Biochemist: Our target is a retrotransposon protein from Cucumis melo: MIAEWPARTLANDNHVRMEFFRILREMPELRSLDRALLQRHLLSHMDDLRGFVLMLEDEREGFCRVLLRDIMR

The starting binder is a nanobody: EVQLVESGGGLVQPGGSLTLSCAASGFISDVPFTAWYRQAPGKKRELVAGIFKSGSTLYMDSVKGRFTISRDNAKNSVYLQMNSLRAEDTAVYYCAALGSPSEEDLETRRYWGQGTLVTVSS

Co-folded model of the target and the binder:
Amino acid sequence: MIAEWPARTLANDNHVRMEFFRILREMPELRSLDRALLQRHLLSHMDDLRGFVLMLEDEREGFCRVLLRDIMR
Amino acid sequence: EVQLVESGGGLVQPGGSLTLSCAASGFISDVPFTAWYRQAPGKKRELVAGIFKSGSTLYMDSVKGRFTISRDNAKNSVYLQMNSLRAEDTAVYYCAALGSPSEEDLETRRYWGQGTLVTVSS
């Protein structure tokens, strides 16, 4: 049984990147600088990006705060 | 399909330590993200710590410096070392795997264990 939504296959890196950009557009609370930093970091770390796009929406906000803090250090 | 079984929960005094274990029935090293979540009574489940396929680790601010996530690929297991425990750490802890071990086809499915209770009290 597929218990969790969305049950979508992300078959290649381009699909993962497209999903990433969709997710960022749906997070209006992110400032422009924060978006740029997240994009720069995650697009150069594809294994981490794959994990990010699988998170639930409410988990992604917390993850982004922590990642931005670590990137800025 | 990935099945996850948590263990190691229990009653501990503040300042104490516990190690949680999560045994997986599949190759945990091939999933994009494996993590520990927790849920206290009356609160929503929250991410605590995670480890990516790359080996990169993530900690929420509330546990950073006190908890350590690690992975043993040979045993298909993930661990959470919890030190300097506080009453606010009391919760049911869940192991989760996000995605499947398939290298060429990333499913968006999330797999959960049944949880292990950690109680921190005097």

How does it sit?

Structural biologist: Numbering each chain sequentially, its CDR loops cover target Leu54, Met55 and Phe63, while its framework forms salt bridges with target Glu59, Arg69 and Asp70. None of these binders has been made or assayed; structures and outcomes alike are predictions.

Biochemist: What does L106I do in CDR3?

Structural biologist: It is predicted to be harmless, with no gain, so the start remains the running best. Leucine has no steady partner, and isoleucine only grazes target Arg8 in a shifted pose.

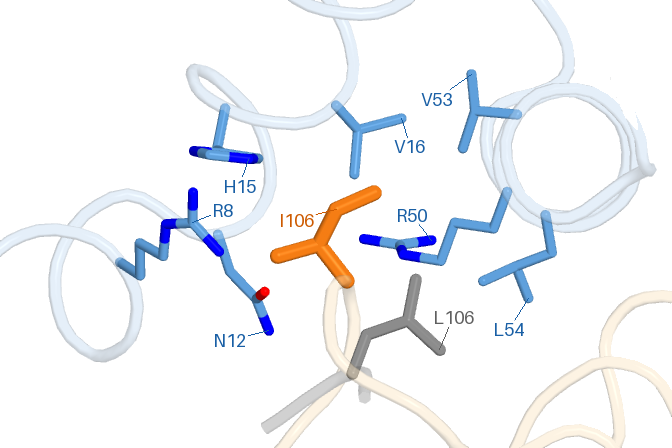
L106I near target Arg8 and Leu54, with the old side chain gray, the new one orange and target residues blue. Only one of the repeated predictions is pictured each time, with dashes for its possible hydrogen bonds; the text counts only contacts that most of the models share.

Biochemist: And R110S, in the same loop?

Structural biologist: A predicted loss. Binder Arg110 lies against target Leu56 and pairs with Glu59. Short, neutral serine probably cannot do either, and no reliable pose emerges.

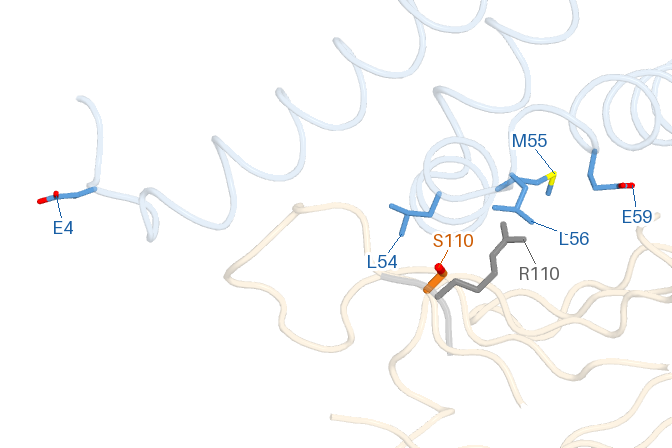
R110S near target Leu56 and Glu59.

Biochemist: What about L106W with R110Y?

Structural biologist: The modelled interaction gets weaker, and the pose is uncertain. Losing the charge facing target Glu59 may matter, but so may tryptophan's bulk.

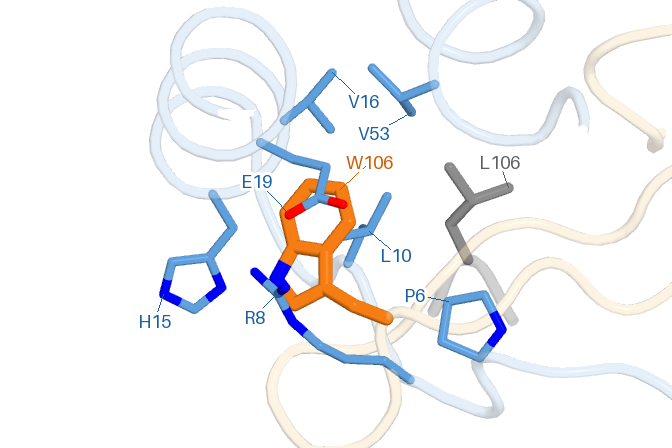
L106W, overlaid on the earlier pose, near target Arg8 and His15.

Biochemist: And S100E in CDR3?

Structural biologist: That is predicted to boost binding and becomes the running best. Serine has no steady contact, whereas glutamate reaches target Leu10 and forms a salt bridge with Arg50. Charge pairing plausibly helps, though the pose also shifts, bringing binder Phe33 and Leu47 against target Phe63.

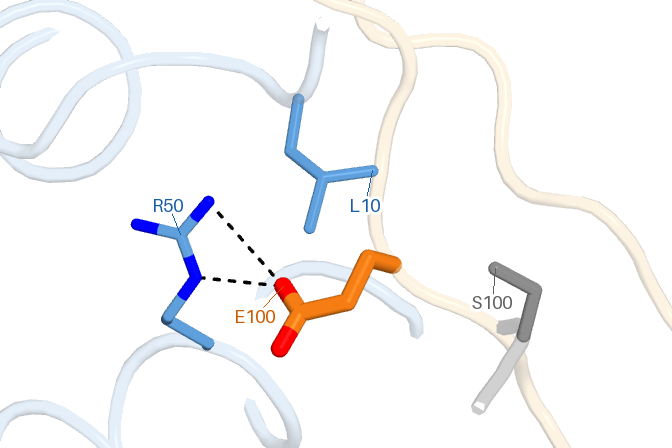
S100E near target Leu10 and Arg50, with the old binder overlaid on the new pose.

Biochemist: How about adding P32E in CDR1 and E103Q in CDR3?

Structural biologist: Together they are predicted to be harmful. Position 32 still touches target Arg50 and Leu54, but Gln103 loses glutamate's hydrogen bonds to the target backbone at Thr9 and Asn12. Binder Glu100 also loses its salt bridge. Either change could be responsible.

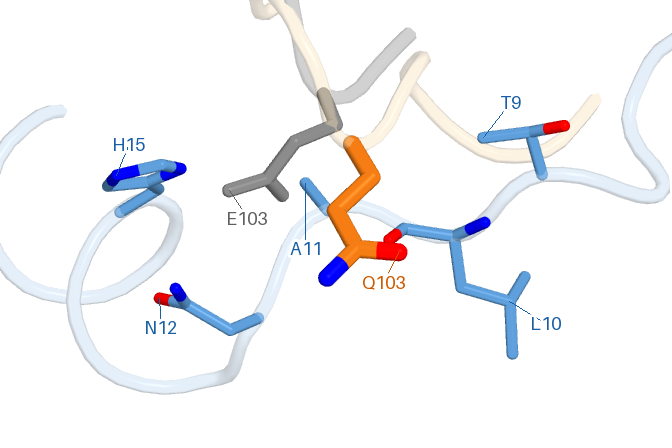
E103Q near target Thr9, Ala11 and Asn12.

Biochemist: And E100Y with R110W?

Structural biologist: A large predicted loss, without a dependable pose. The aromatics replace both the acid paired with target Arg50 and the arginine that now hydrogen-bonds to target Leu54's backbone, probably sacrificing those polar contacts.

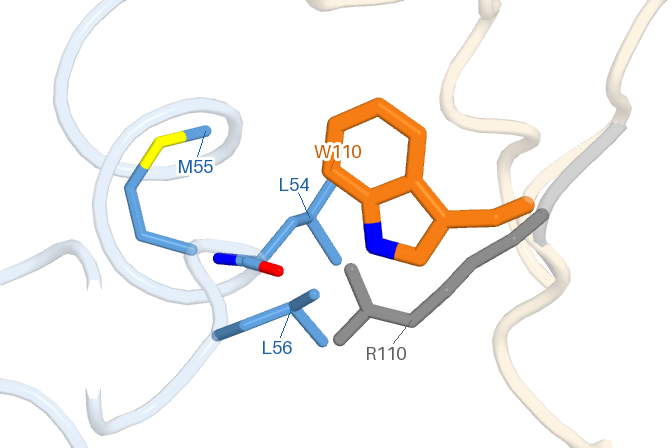
R110W, overlaid on the earlier pose, near target Leu54, Met55 and Leu56.

Biochemist: What about L58F in CDR2, with E104G, D105S and L106V in CDR3?

Structural biologist: The modelled interaction gets stronger, and all four carry forward. Phenylalanine keeps leucine's contacts with target Phe63 and Val66, but not Leu67. Positions 104 and 105 have no steady partners before or after, and valine gives up the contacts binder Leu106 has acquired with target His15 and Glu19. The pose shifts, and binder Phe52 gains target Met55. No single change can take credit.

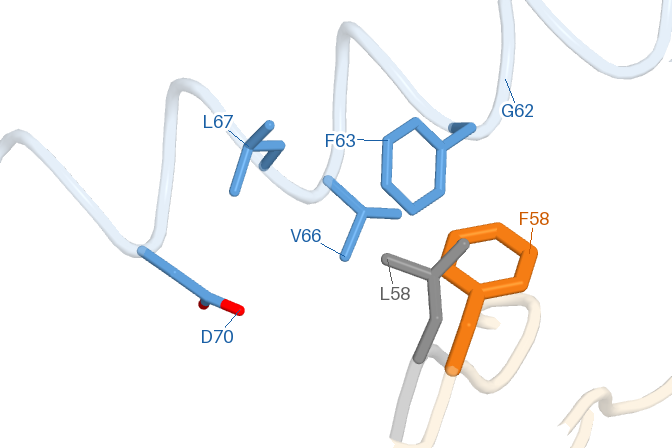
L58F near target Phe63, Val66 and Leu67.

Biochemist: And F33L in CDR1?

Structural biologist: It is predicted to be helpful and joins the running best. Leucine keeps the contact with target Met55 and adds Gly51. Glycine leaves the helix surface exposed, and a branched side chain may fit there better than a ring.

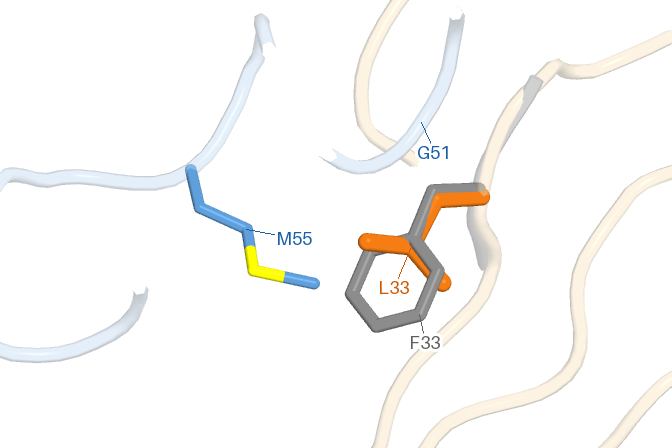
F33L near target Gly51 and Met55.

Biochemist: What happens with F52Y, G104T, S105Q and R110L?

Structural biologist: The modelled interaction gets much weaker, with no trustworthy pose. Leucine cannot reproduce arginine's bonds to target Leu54 and Glu59, and tyrosine adds a hydroxyl where CDR2 meets hydrophobic target Met55 and Phe63. Both are suspects; the other two positions have no steady contacts to lose.

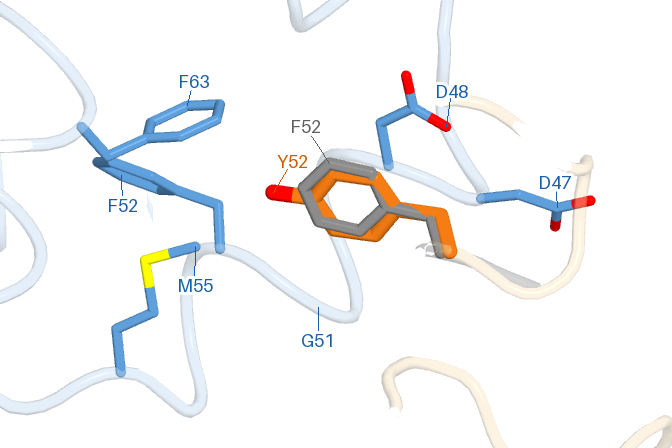
F52Y, overlaid on the earlier pose, near target Asp48, Met55 and Phe63.

Biochemist: And R109K in CDR3?

Structural biologist: It is predicted to diminish binding sharply. Arginine only brushes target Pro6 and Ala7, and lysine holds nothing steadily, so local contacts hardly explain it. The pose does shift, separating binder Pro32 from target Arg50 and Leu54.

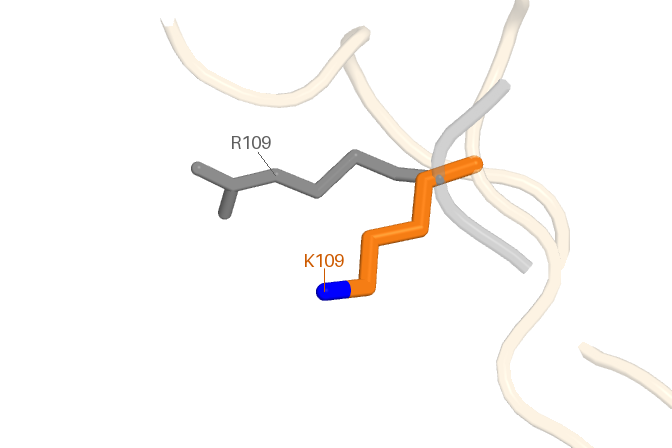
R109K, with the old binder overlaid on the new pose and no target residue close enough to draw.

Biochemist: What about K53L, S105M, E107D and R110K?

Structural biologist: A large predicted loss, in a different pose. Lys110 keeps the charge but none of arginine's contacts. Binder Leu53 and Met105 merely skim target Asn12 and Glu19, respectively, and position 107 remains without a partner.

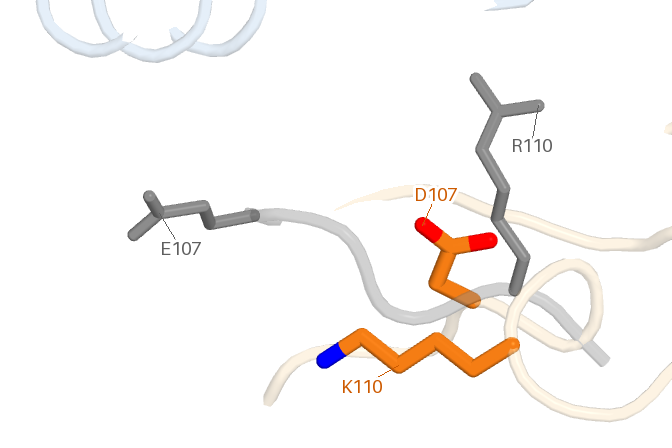
R110K and E107D, with the old binder overlaid on the new pose and no target residue within drawing range.

Biochemist: And S56Y in CDR2, with V106I?

Structural biologist: That design is predicted to be very harmful. Serine's hydrogen bond to target Asp48 gives way to tyrosine resting on Arg50, while position 106 loses its faint touch on target Val53 and Leu54. The nanobody docks differently, perhaps to accommodate the added bulk.

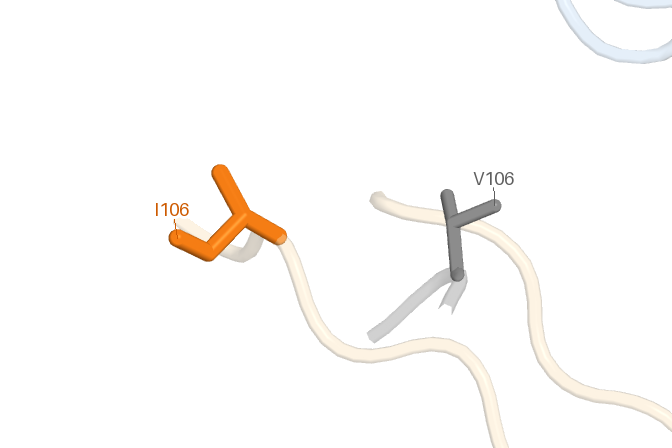
V106I, with the old binder overlaid on the new pose and no target residue near enough to show.

Biochemist: How do L98V and E103P fare in CDR3?

Structural biologist: Predicted binding is about unchanged, so the running best stays. Valine, like leucine, rests on target Leu54, and position 103 trades a glancing contact with target Thr9 for one with Ala7.

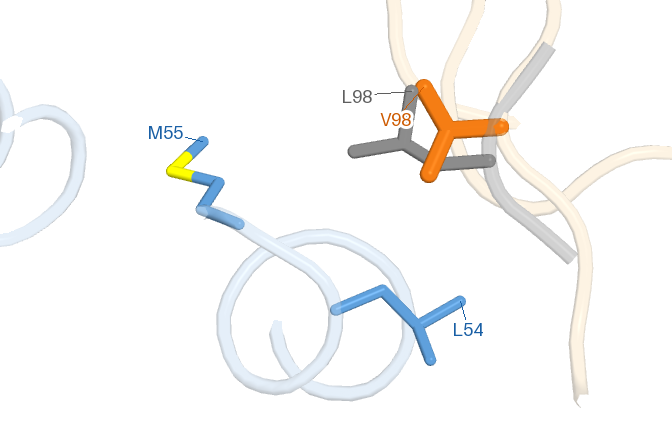
L98V near target Leu54 and Met55.

Biochemist: And E103A with T108F?

Structural biologist: A predicted gain, and both carry forward. Alanine drops the faint contact with target Thr9. Where threonine has no steady partner, phenylalanine lies against target Arg8, Leu10 and Leu54, with a backbone hydrogen bond to Arg8. In the shifted pose, binder Val106 also pairs backbones with target Leu10. The ring may help fasten CDR3 along this target loop, though its effect isn't isolated.

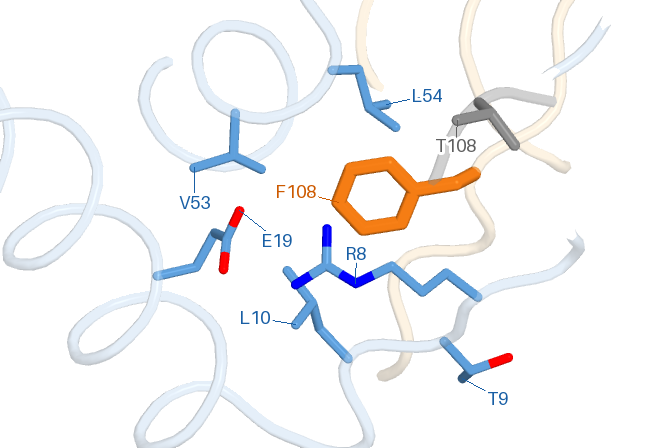
T108F near target Arg8, Leu10 and Leu54, with the old binder overlaid on the new pose.

Biochemist: What about P32D, G99T, F108A and R110K?

Structural biologist: The modelled interaction gets far weaker. Alanine keeps target Leu54 but loses Arg8 and Leu10. Lysine keeps the salt bridge to target Glu59 but loses Leu56 and the bond to Leu54's backbone. Binder positions 32 and 99 keep their partners, which doesn't clear them of blame.

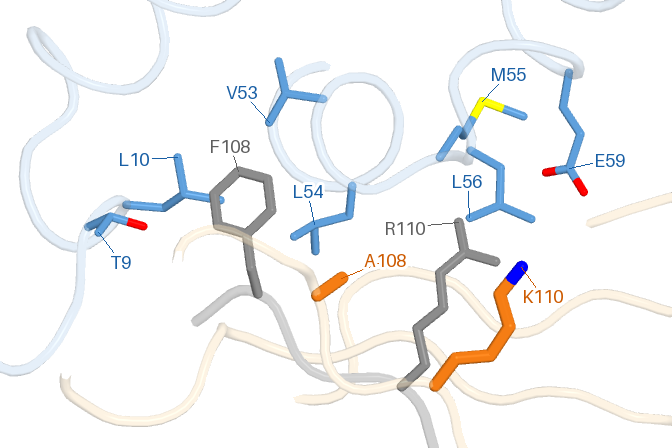
F108A and R110K near target Leu10, Leu54 and Glu59.

Biochemist: And P32D alone?

Structural biologist: It is predicted to diminish binding greatly. Aspartate still touches target Arg50 and Leu54, but the pose shifts, and binder Ser105 and Val106 lose target Ala11 and Leu10. Proline's rigid, nonpolar ring may support the loop arrangement better than an acid does, even beside an arginine.

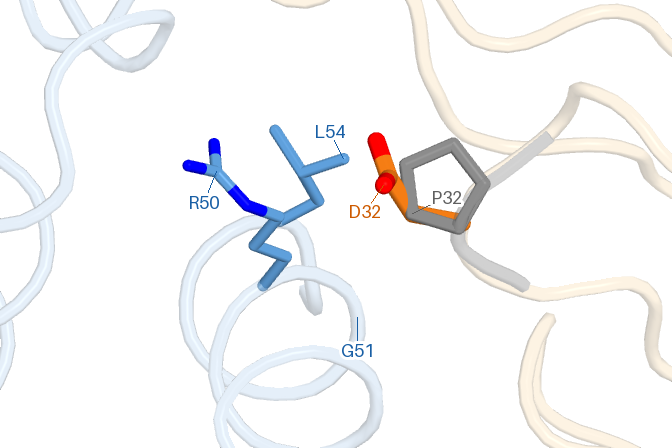
P32D near target Arg50, Gly51 and Leu54.

Biochemist: Which design is best overall?

Structural biologist: The one carrying F33L, L58F, S100E, E103A, E104G, D105S, L106V and T108F. It has a confidently modelled interface and is predicted to bind far better than the start: EVQLVESGGGLVQPGGSLTLSCAASGFISDVPLTAWYRQAPGKKRELVAGIFKSGSTFYMDSVKGRFTISRDNAKNSVYLQMNSLRAEDTAVYYCAALGEPSAGSVEFRRYWGQGTLVTVSS

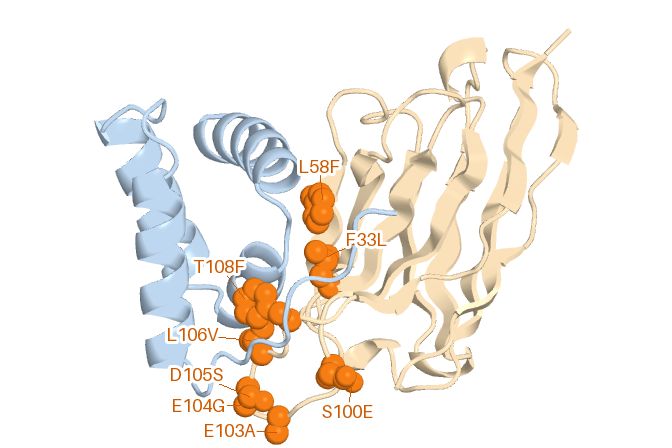
The final complex, with the target pale blue, the binder pale orange and side chains that differ from the start as orange spheres.

Biochemist: So what does this target want?

Structural biologist: The predictions favor nonpolar side chains at binder positions 32, 33, 52, 58 and 98, covering target Gly51, Leu54, Met55 and Phe63. They also favor hydrophobic Val106 and Phe108 in CDR3, their backbones paired with target Leu10 and Arg8.

Around that core, they favor complementary charges: binder Arg110 with target Glu59, binder Asp61 with target Arg69, and binder Lys64 with target Asp70, though the last two pairs are never varied. Binder Glu100 brings a predicted gain, but its salt bridge is absent from the final interface.

They disfavor acids at binder position 32, lysine at 109, and every design that replaces Arg110, although only serine is examined there alone.